The target was the Smr domain of SmrB, a ribosome rescue factor from Escherichia coli. The site comprised a β-strand, the helix preceding it and the loop between them, with a few residues near the end of the chain alongside.

Target sequence: LDLHGLTQLQAKQELGALIAACRREHVFCACVMHGHGKHILKQQTPLWLAQHPHVMAFHQAPKEYGGDAALLVLIE

Starting design, a 90-residue minibinder: MLVSILLEDEETGYTFGINVNVEEDEDKEEVIEEIKDEIREELSKIVDDLSNIKLSVIEDPDAEGPNLSKEEIREIIKEGIKEYKKALNQ

The two are predicted to dock like this:
């Protein structure tokens, strides 16, 4: 899922939809691209994931999956 | 009760988070401190100085978190800190 270029409202909606879709399809891991540097979505995406009842964990992605521009998300 | 523990390295921007459920019969503060101590233990294996590490706690008493066992929590923490070590070596 690429949140890059979305508004905060759009990005939050897309993130929620992604997690719901993963749960329906029994997908337990997702990669979420939020952007580099001081991009607002880089700051906000971890806060949204930390408040989602079906996200178990997340961390910065390995370089080959986006590195500091992405998070790997573990979904219940 | 949903409780989230967030790790941020303020210098590199590395982020790790874990969401857990605290049952009504559990001591919330004890659960939080146990998770923080496990994070600090794993961090101390890879860095000598934790001064740039920010640990934050977010609580939502109206929501329930994921049902993770202690073993699953430990494994998630180890994985997150392993990726942090890789990020430091870039």
């Amino acid at each position: 899922l690429d949140l890059h270029g979305l508004t905060q409202l759009q990005a939050k909606q897309e993130l929620g939809a992604l997690i719901a879709a993963c749960r329906r399809e029994h997908v337990f891991c997702a990669c979420v691209m939020h952007g580099h540097g001081k991009h607002i979505l880089k700051q906000q995406t971890p806060l949204w994931l930390a408040q989602h009842p079906h996200v178990m964990a997340f961390h910065q992605a390995p370089k080959e999956y986006g590195g500091d521009a992405a998070l790997l998300v573990l979904i219940e | 009760m949903l409780v989230s523990i967030l790790l941020e390295d303020e210098e590199t921007g590395y982020t790790f988070g874990i969401n857990v459920n605290v049952e009504e019969d559990e001591d919330k503060e004890e659960v939080i401190e146990e998770i923080k101590d496990e994070i600090r233990e794993e961090l101390s294996k890879i860095v000598d100085d934790l001064s740039n590490i920010k640990l934050s706690v977010i609580e939502d008493p109206d929501a329930e978190g994921p049902n993770l066992s202690k073993e699953e929590i430990r494994e998630i923490i180890k994985e997150g800190i392993k990726e942090y070590k890789k990020a430091l070596n870039q």

All structures and binding effects here came from computation, not experiment.

In the starting model, the binder's second strand paired with the target's strand, with backbone hydrogen bonds from binder Thr15, Gly17 and Asn19 to target Gln60, Phe58 and Met56, respectively. The binder's first strand lay against the target helix around Ala50, while a loop and its second helix covered target Met56, His59 and Leu74. Each mutant was built on the working design, the best so far, and compared with it.

The first mutant, S4Y, Y14L and P66W, was predicted to bind far more weakly. Binder Ser4 had hydrogen-bonded to the backbone of target Ala50; the tyrosine reached further, to target Val55 and Phe58, and the binder shifted. Binder Leu14 and Trp66 picked up target Asp68 and Leu74, respectively, but Thr15 lost its backbone pairing with target Gln60. The bulk at position 4 may have pushed the strands out of place, though no mutation was tested alone.

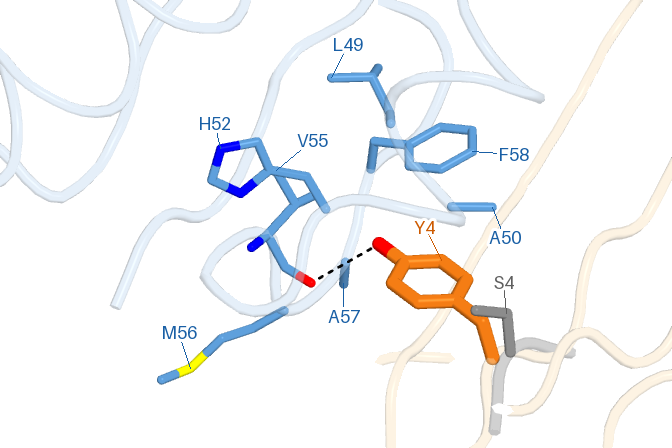
S4Y near target Ala50, Val55 and Phe58, with the old side chain in gray, the new one in orange and target residues in blue. Each close-up shows one of several predicted models, with close polar atoms joined by dashes; the text goes by what most predictions agree on, which may be fewer bonds.

Combining S4I, K54E, D60R and E83Q gave a mutant far inferior by the score. Binder Ile4 still touched target Ala50 but could not hydrogen-bond to it, and binder Thr15 came away from target Pro46 and Phe58. Of the other new residues, Glu54 made no lasting contact, Arg60 grazed target Gln51, and Gln83 stayed on target His59. A larger side chain at position 4 was again a plausible cause.

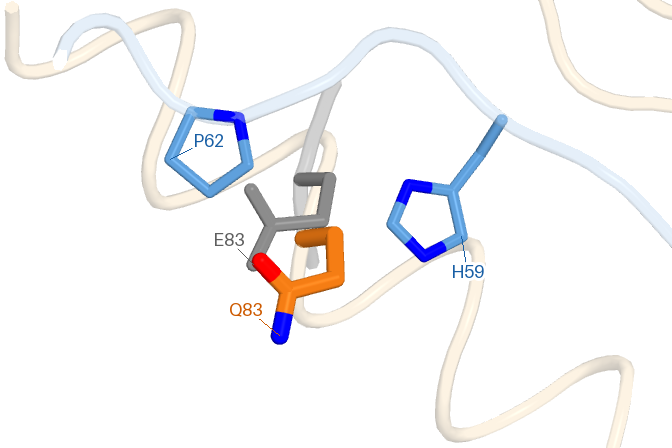
E83Q beside target His59 and Pro62.

With Y14L, N19F, G65W and N67R, predicted binding was much weaker. The binder could not be placed reliably, so only the old contacts offered a clue. The side chain of binder Asn19 had hydrogen-bonded to the backbone of target Leu49, His52 and Val55, where the helix turns into the loop. Phenylalanine has no polar group to do that, which probably contributed.

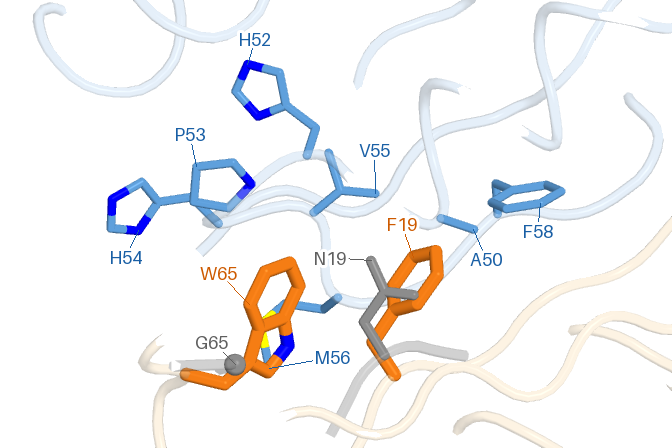
N19F and G65W with target Ala50, His52, Pro53 and Val55.

The mutant carrying D27S, E71K and E83Q scored about the same as the working design and was not kept. Binder positions 27 and 71 had no stable contact before or after, and Gln83 rested on target His59 as the glutamate had. That contact apparently did not need a negative charge.

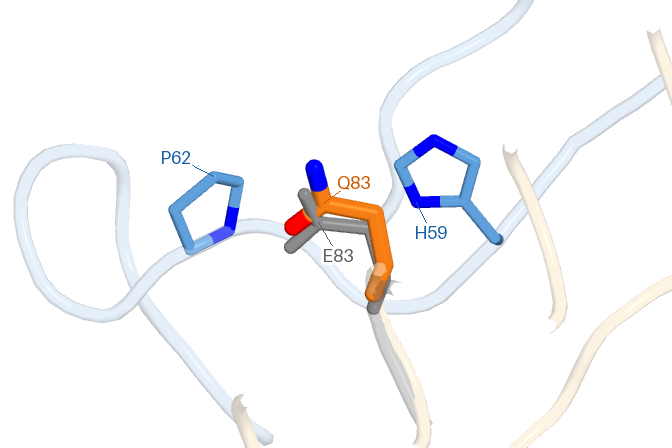
E83Q with target His59 and Pro62.

Next came L6V, N19F and P66W, which were far inferior by the score. No trustworthy pose emerged. In the working design, binder Leu6 had covered target Ala50 and Phe58, and binder Pro66 had sat on target Met56. Shortening one or enlarging the other could have hurt, but N19F was common to both mutants that had lost their pose, pointing again to the missing amide.

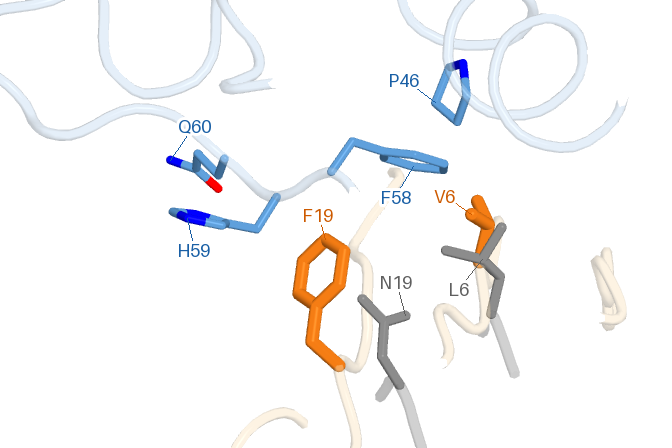
N19F and L6V, with the old binder overlaid on the new pose, near target Pro46, Phe58, His59 and Gln60.

L6W, T15P, N67S and L68M together were predicted to bind slightly more weakly. Binder Trp6 traded target Phe58 for Leu47. Binder Pro15 kept a backbone hydrogen bond with target Gln60, as a proline carbonyl can, but lost the packing against target Pro46 and Phe58. The binder's new Ser67 and Met68 preserved the old contacts with target Glu76 and Met56. Uncovering the hydrophobic patch around Phe58 may explain the small loss.

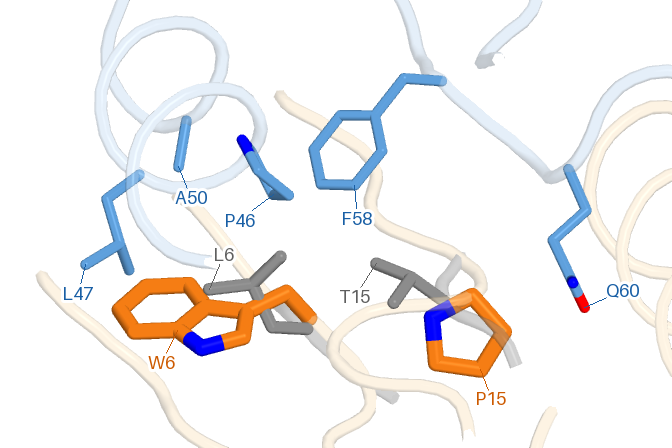
T15P and L6W near target Pro46, Leu47, Phe58 and Gln60.

The Y14N, N19E, P66V and E83Q mutant was inferior by the score. Binder Glu19 retained the strand pairing with target Met56 but lost the side-chain bonds to the backbone of target Leu49, His52 and Val55. Unlike an amide, a carboxylate cannot donate hydrogen bonds to carbonyls. Binder Asn14 gained a hydrogen bond to target Lys42, and binder Val66 added target His54 and Glu76, but these apparently did not compensate.

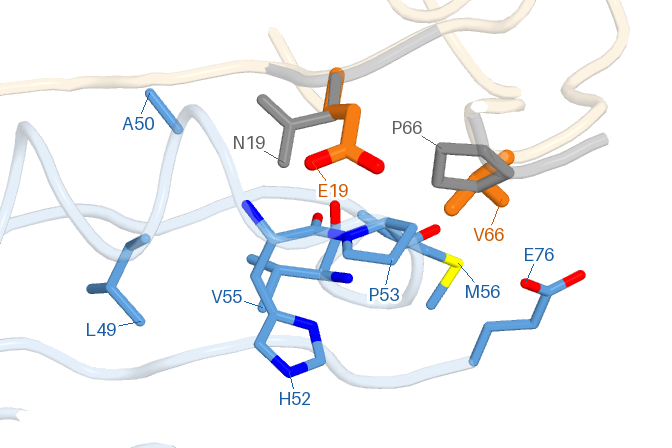
N19E and P66V among target Leu49, His52, Val55, Met56 and Glu76.

For N19I, I58L, G65Y and L68D, the prediction was far weaker binding. There was no dependable pose to inspect. Isoleucine removed the amide at binder position 19, and aspartate put a charge where binder Leu68 had lain against the nonpolar side chain of target Met56. Either could have been costly, and neither could be separated from the other mutations.

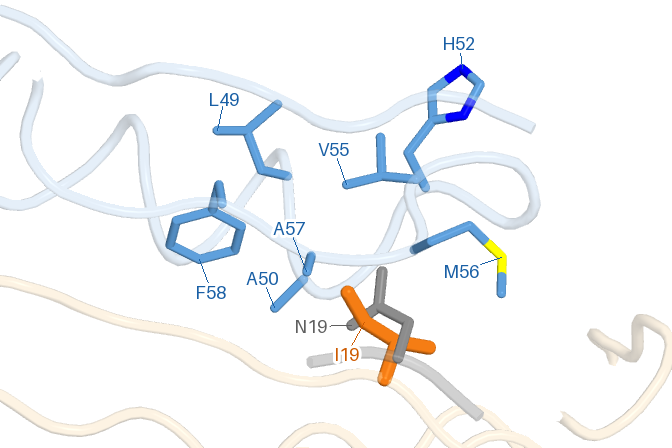
N19I beside target Leu49, His52, Val55 and Met56.

D60R, E83Q and A87V made a mutant slightly superior by the score, and it became the working design. Binder Asp60 had made no stable contact, whereas the longer arginine lay against target Gln51 and hydrogen-bonded to its backbone. Binder Gln83 touched target Pro62 as well as His59, while position 87 still only brushed target Gln60. Since E83Q had appeared in a neutral mutant, the arginine was a plausible contributor, though not an isolated one.

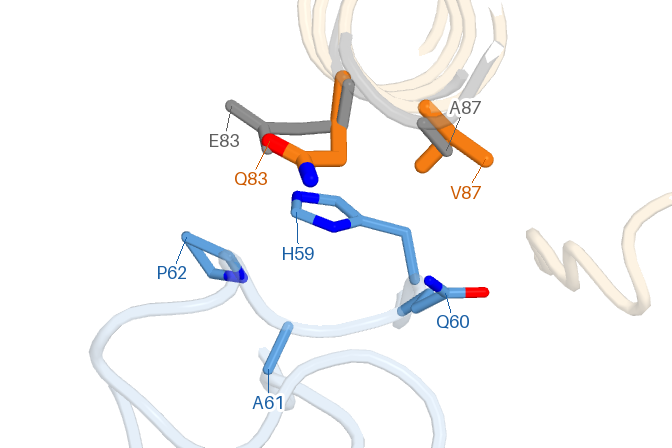
E83Q and A87V near target His59, Gln60 and Pro62.

Adding E34D, E41K and L50Q left predicted binding essentially unchanged, and they were dropped. These positions, in the binder's first helix and a loop, did not engage the target in either form. Contacts shifted elsewhere, including loss of the hydrogen bond from binder Asn67 to target Glu76, with little net effect.

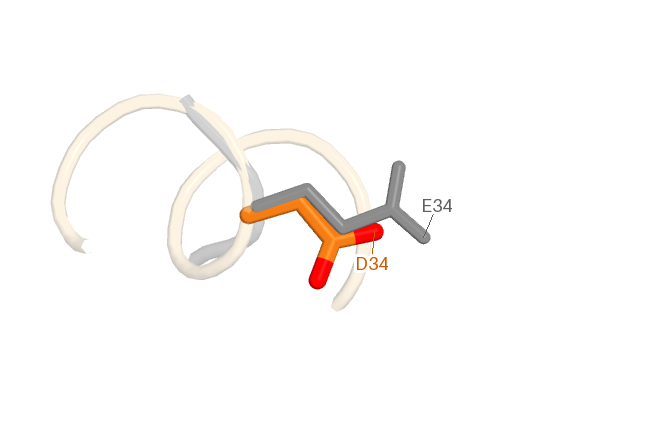
E34D, with no target residue close enough to draw.

The mutant with L2K, L6W, V22T and R60N was predicted to bind more weakly. Binder Lys2 made new hydrogen bonds to the backbone of target Ala50, Gln51 and His52, but binder Asn19 lost its own bond to His52, perhaps through competition. The shorter Asn60 let go of target Gln51, and binder Trp6 left target Phe58 for Pro46 and Leu47. Binder position 22 stayed out of contact. The new bonds seemed not to repay what was disturbed.

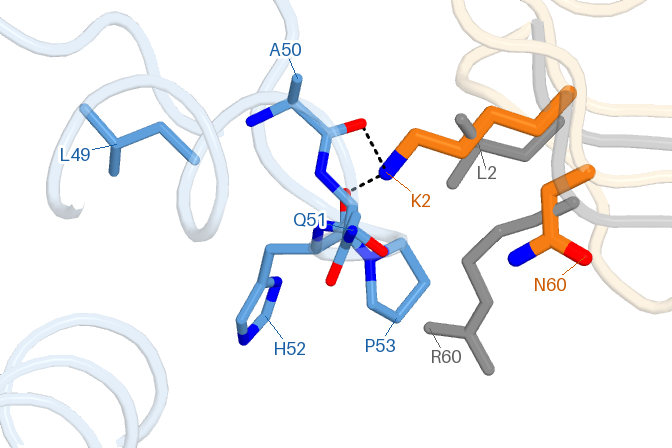
L2K and R60N around target Ala50, Gln51 and His52.

S4A, E10K, T15V and A63L gave tighter predicted binding and were carried forward. Valine has threonine's shape with a methyl in place of the hydroxyl, and binder Val15 packed against target Phe58 as well as Pro46 while keeping the backbone pairing with Gln60. That probably suited this nonpolar patch. Binder Ala4 stayed on target Ala50, so the serine's hydrogen bond appeared dispensable. Binder Lys10 made no lasting contact and Leu63 only skimmed target Gln51 and Pro53, but the gain could not be assigned to one mutation.

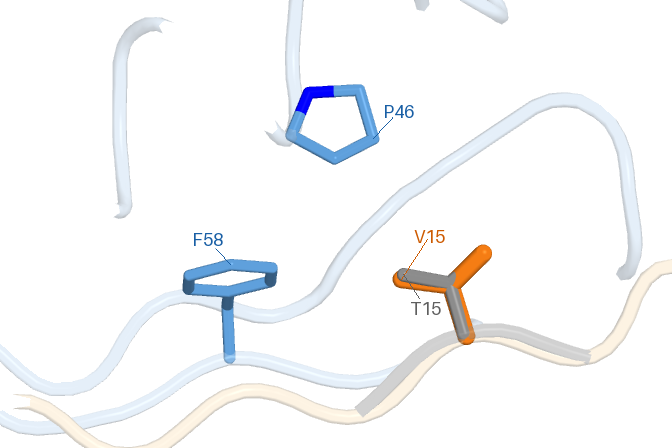
T15V beside target Pro46 and Phe58.

The score hardly moved with E30Q and E75D, so the working design stood. Both were conservative changes in the binder's helices, with no persistent target contact. The bond from binder Asn67 to target Glu76 disappeared again without evident cost, suggesting that it contributed little.

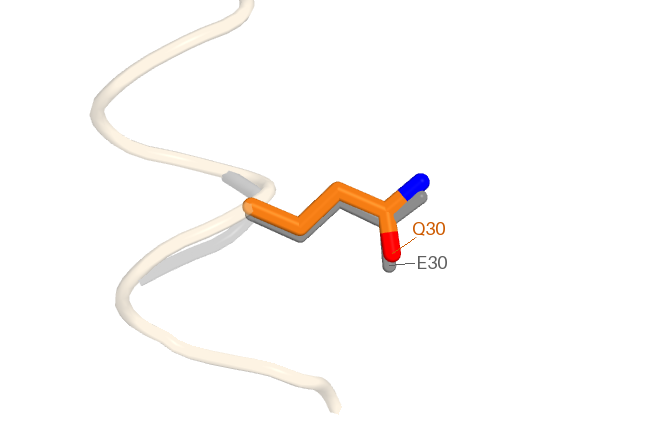
E30Q, with no target residue in drawing range.

G13D, V31A, L43A and R60N came out about level with the working design and were not retained. Binder Asp13 formed a salt bridge with target Lys42, but Asn60 made only glancing contact with target Gln51, and binder Val15 slipped off target Pro46 and Phe58. Neither new alanine engaged the target. The gains and losses may have cancelled.

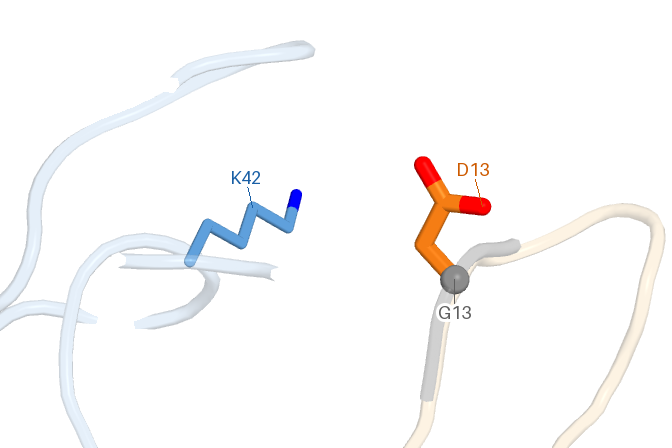
G13D with target Lys42.

The K82R and K86I mutant was superior by the score and became the working design. Both positions lay in the binder's second helix, neither had a stable target contact before or after, and no contacts changed elsewhere. The contacts did not explain this gain.

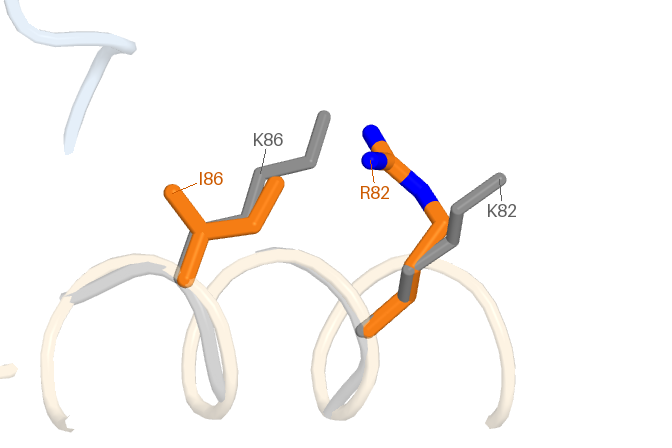
K82R and K86I, with no target residue near enough to show.

Introducing I18L, N19Y, E64L and G80A made predicted binding far weaker. Binder Tyr19 packed broadly, from target Leu49 and Ala50 to Phe58, and hydrogen-bonded to the backbone of target Pro46, but gave up the asparagine's bonds at the end of the helix and in the loop. Binder Ala4 also lost target Ala50, and Val15 lost target Pro46. Binder Leu18 and Leu64 remained marginal, while Ala80 met target His59. Extra packing seemed a poor substitute for a well-placed amide.

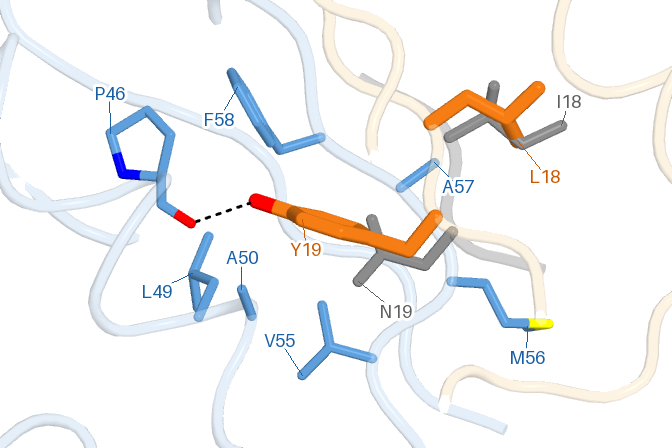
N19Y and I18L among target Pro46, Leu49, Val55, Met56 and Phe58.

The best design overall was therefore the K82R and K86I mutant, which had inherited D60R, E83Q and A87V, followed by S4A, E10K, T15V and A63L. It was far superior to the start by the score, and its interface was predicted with confidence.

Final sequence: MLVAILLEDKETGYVFGINVNVEEDEDKEEVIEEIKDEIREELSKIVDDLSNIKLSVIERPDLEGPNLSKEEIREIIKEGIRQYKIVLNQ

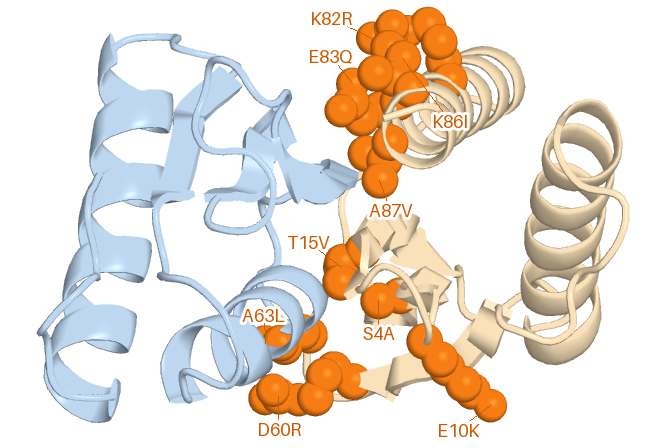
The whole final complex, with the target in pale blue, the binder in pale orange and side chains that differ from the start as orange spheres.

For this target, the predictions favored a binder strand paired through positions 15, 17 and 19 with target Gln60, Phe58 and Met56. At binder position 19 they favored asparagine, whose amide engaged the backbone of target Leu49, His52 and Val55. Every mutant with phenylalanine, tyrosine, isoleucine or glutamate there was inferior, although each carried other mutations. They also favored a small residue at binder position 4 against target Ala50, and moderate aliphatic side chains, Leu6 and Val15, over the target's Phe58 and Pro46 patch.

Around that core, the preferred design placed binder Arg60 on target Gln51, binder Phe16 and Gln83 on target His59, and nonpolar binder residues on target Met56 (Pro66 and Leu68) and Leu74 (Ile76). The predictions argued against bulk at binder position 4, tryptophan at position 6, and peripheral contacts gained at the expense of the strand pairing or the hydrogen bonds of binder Asn19.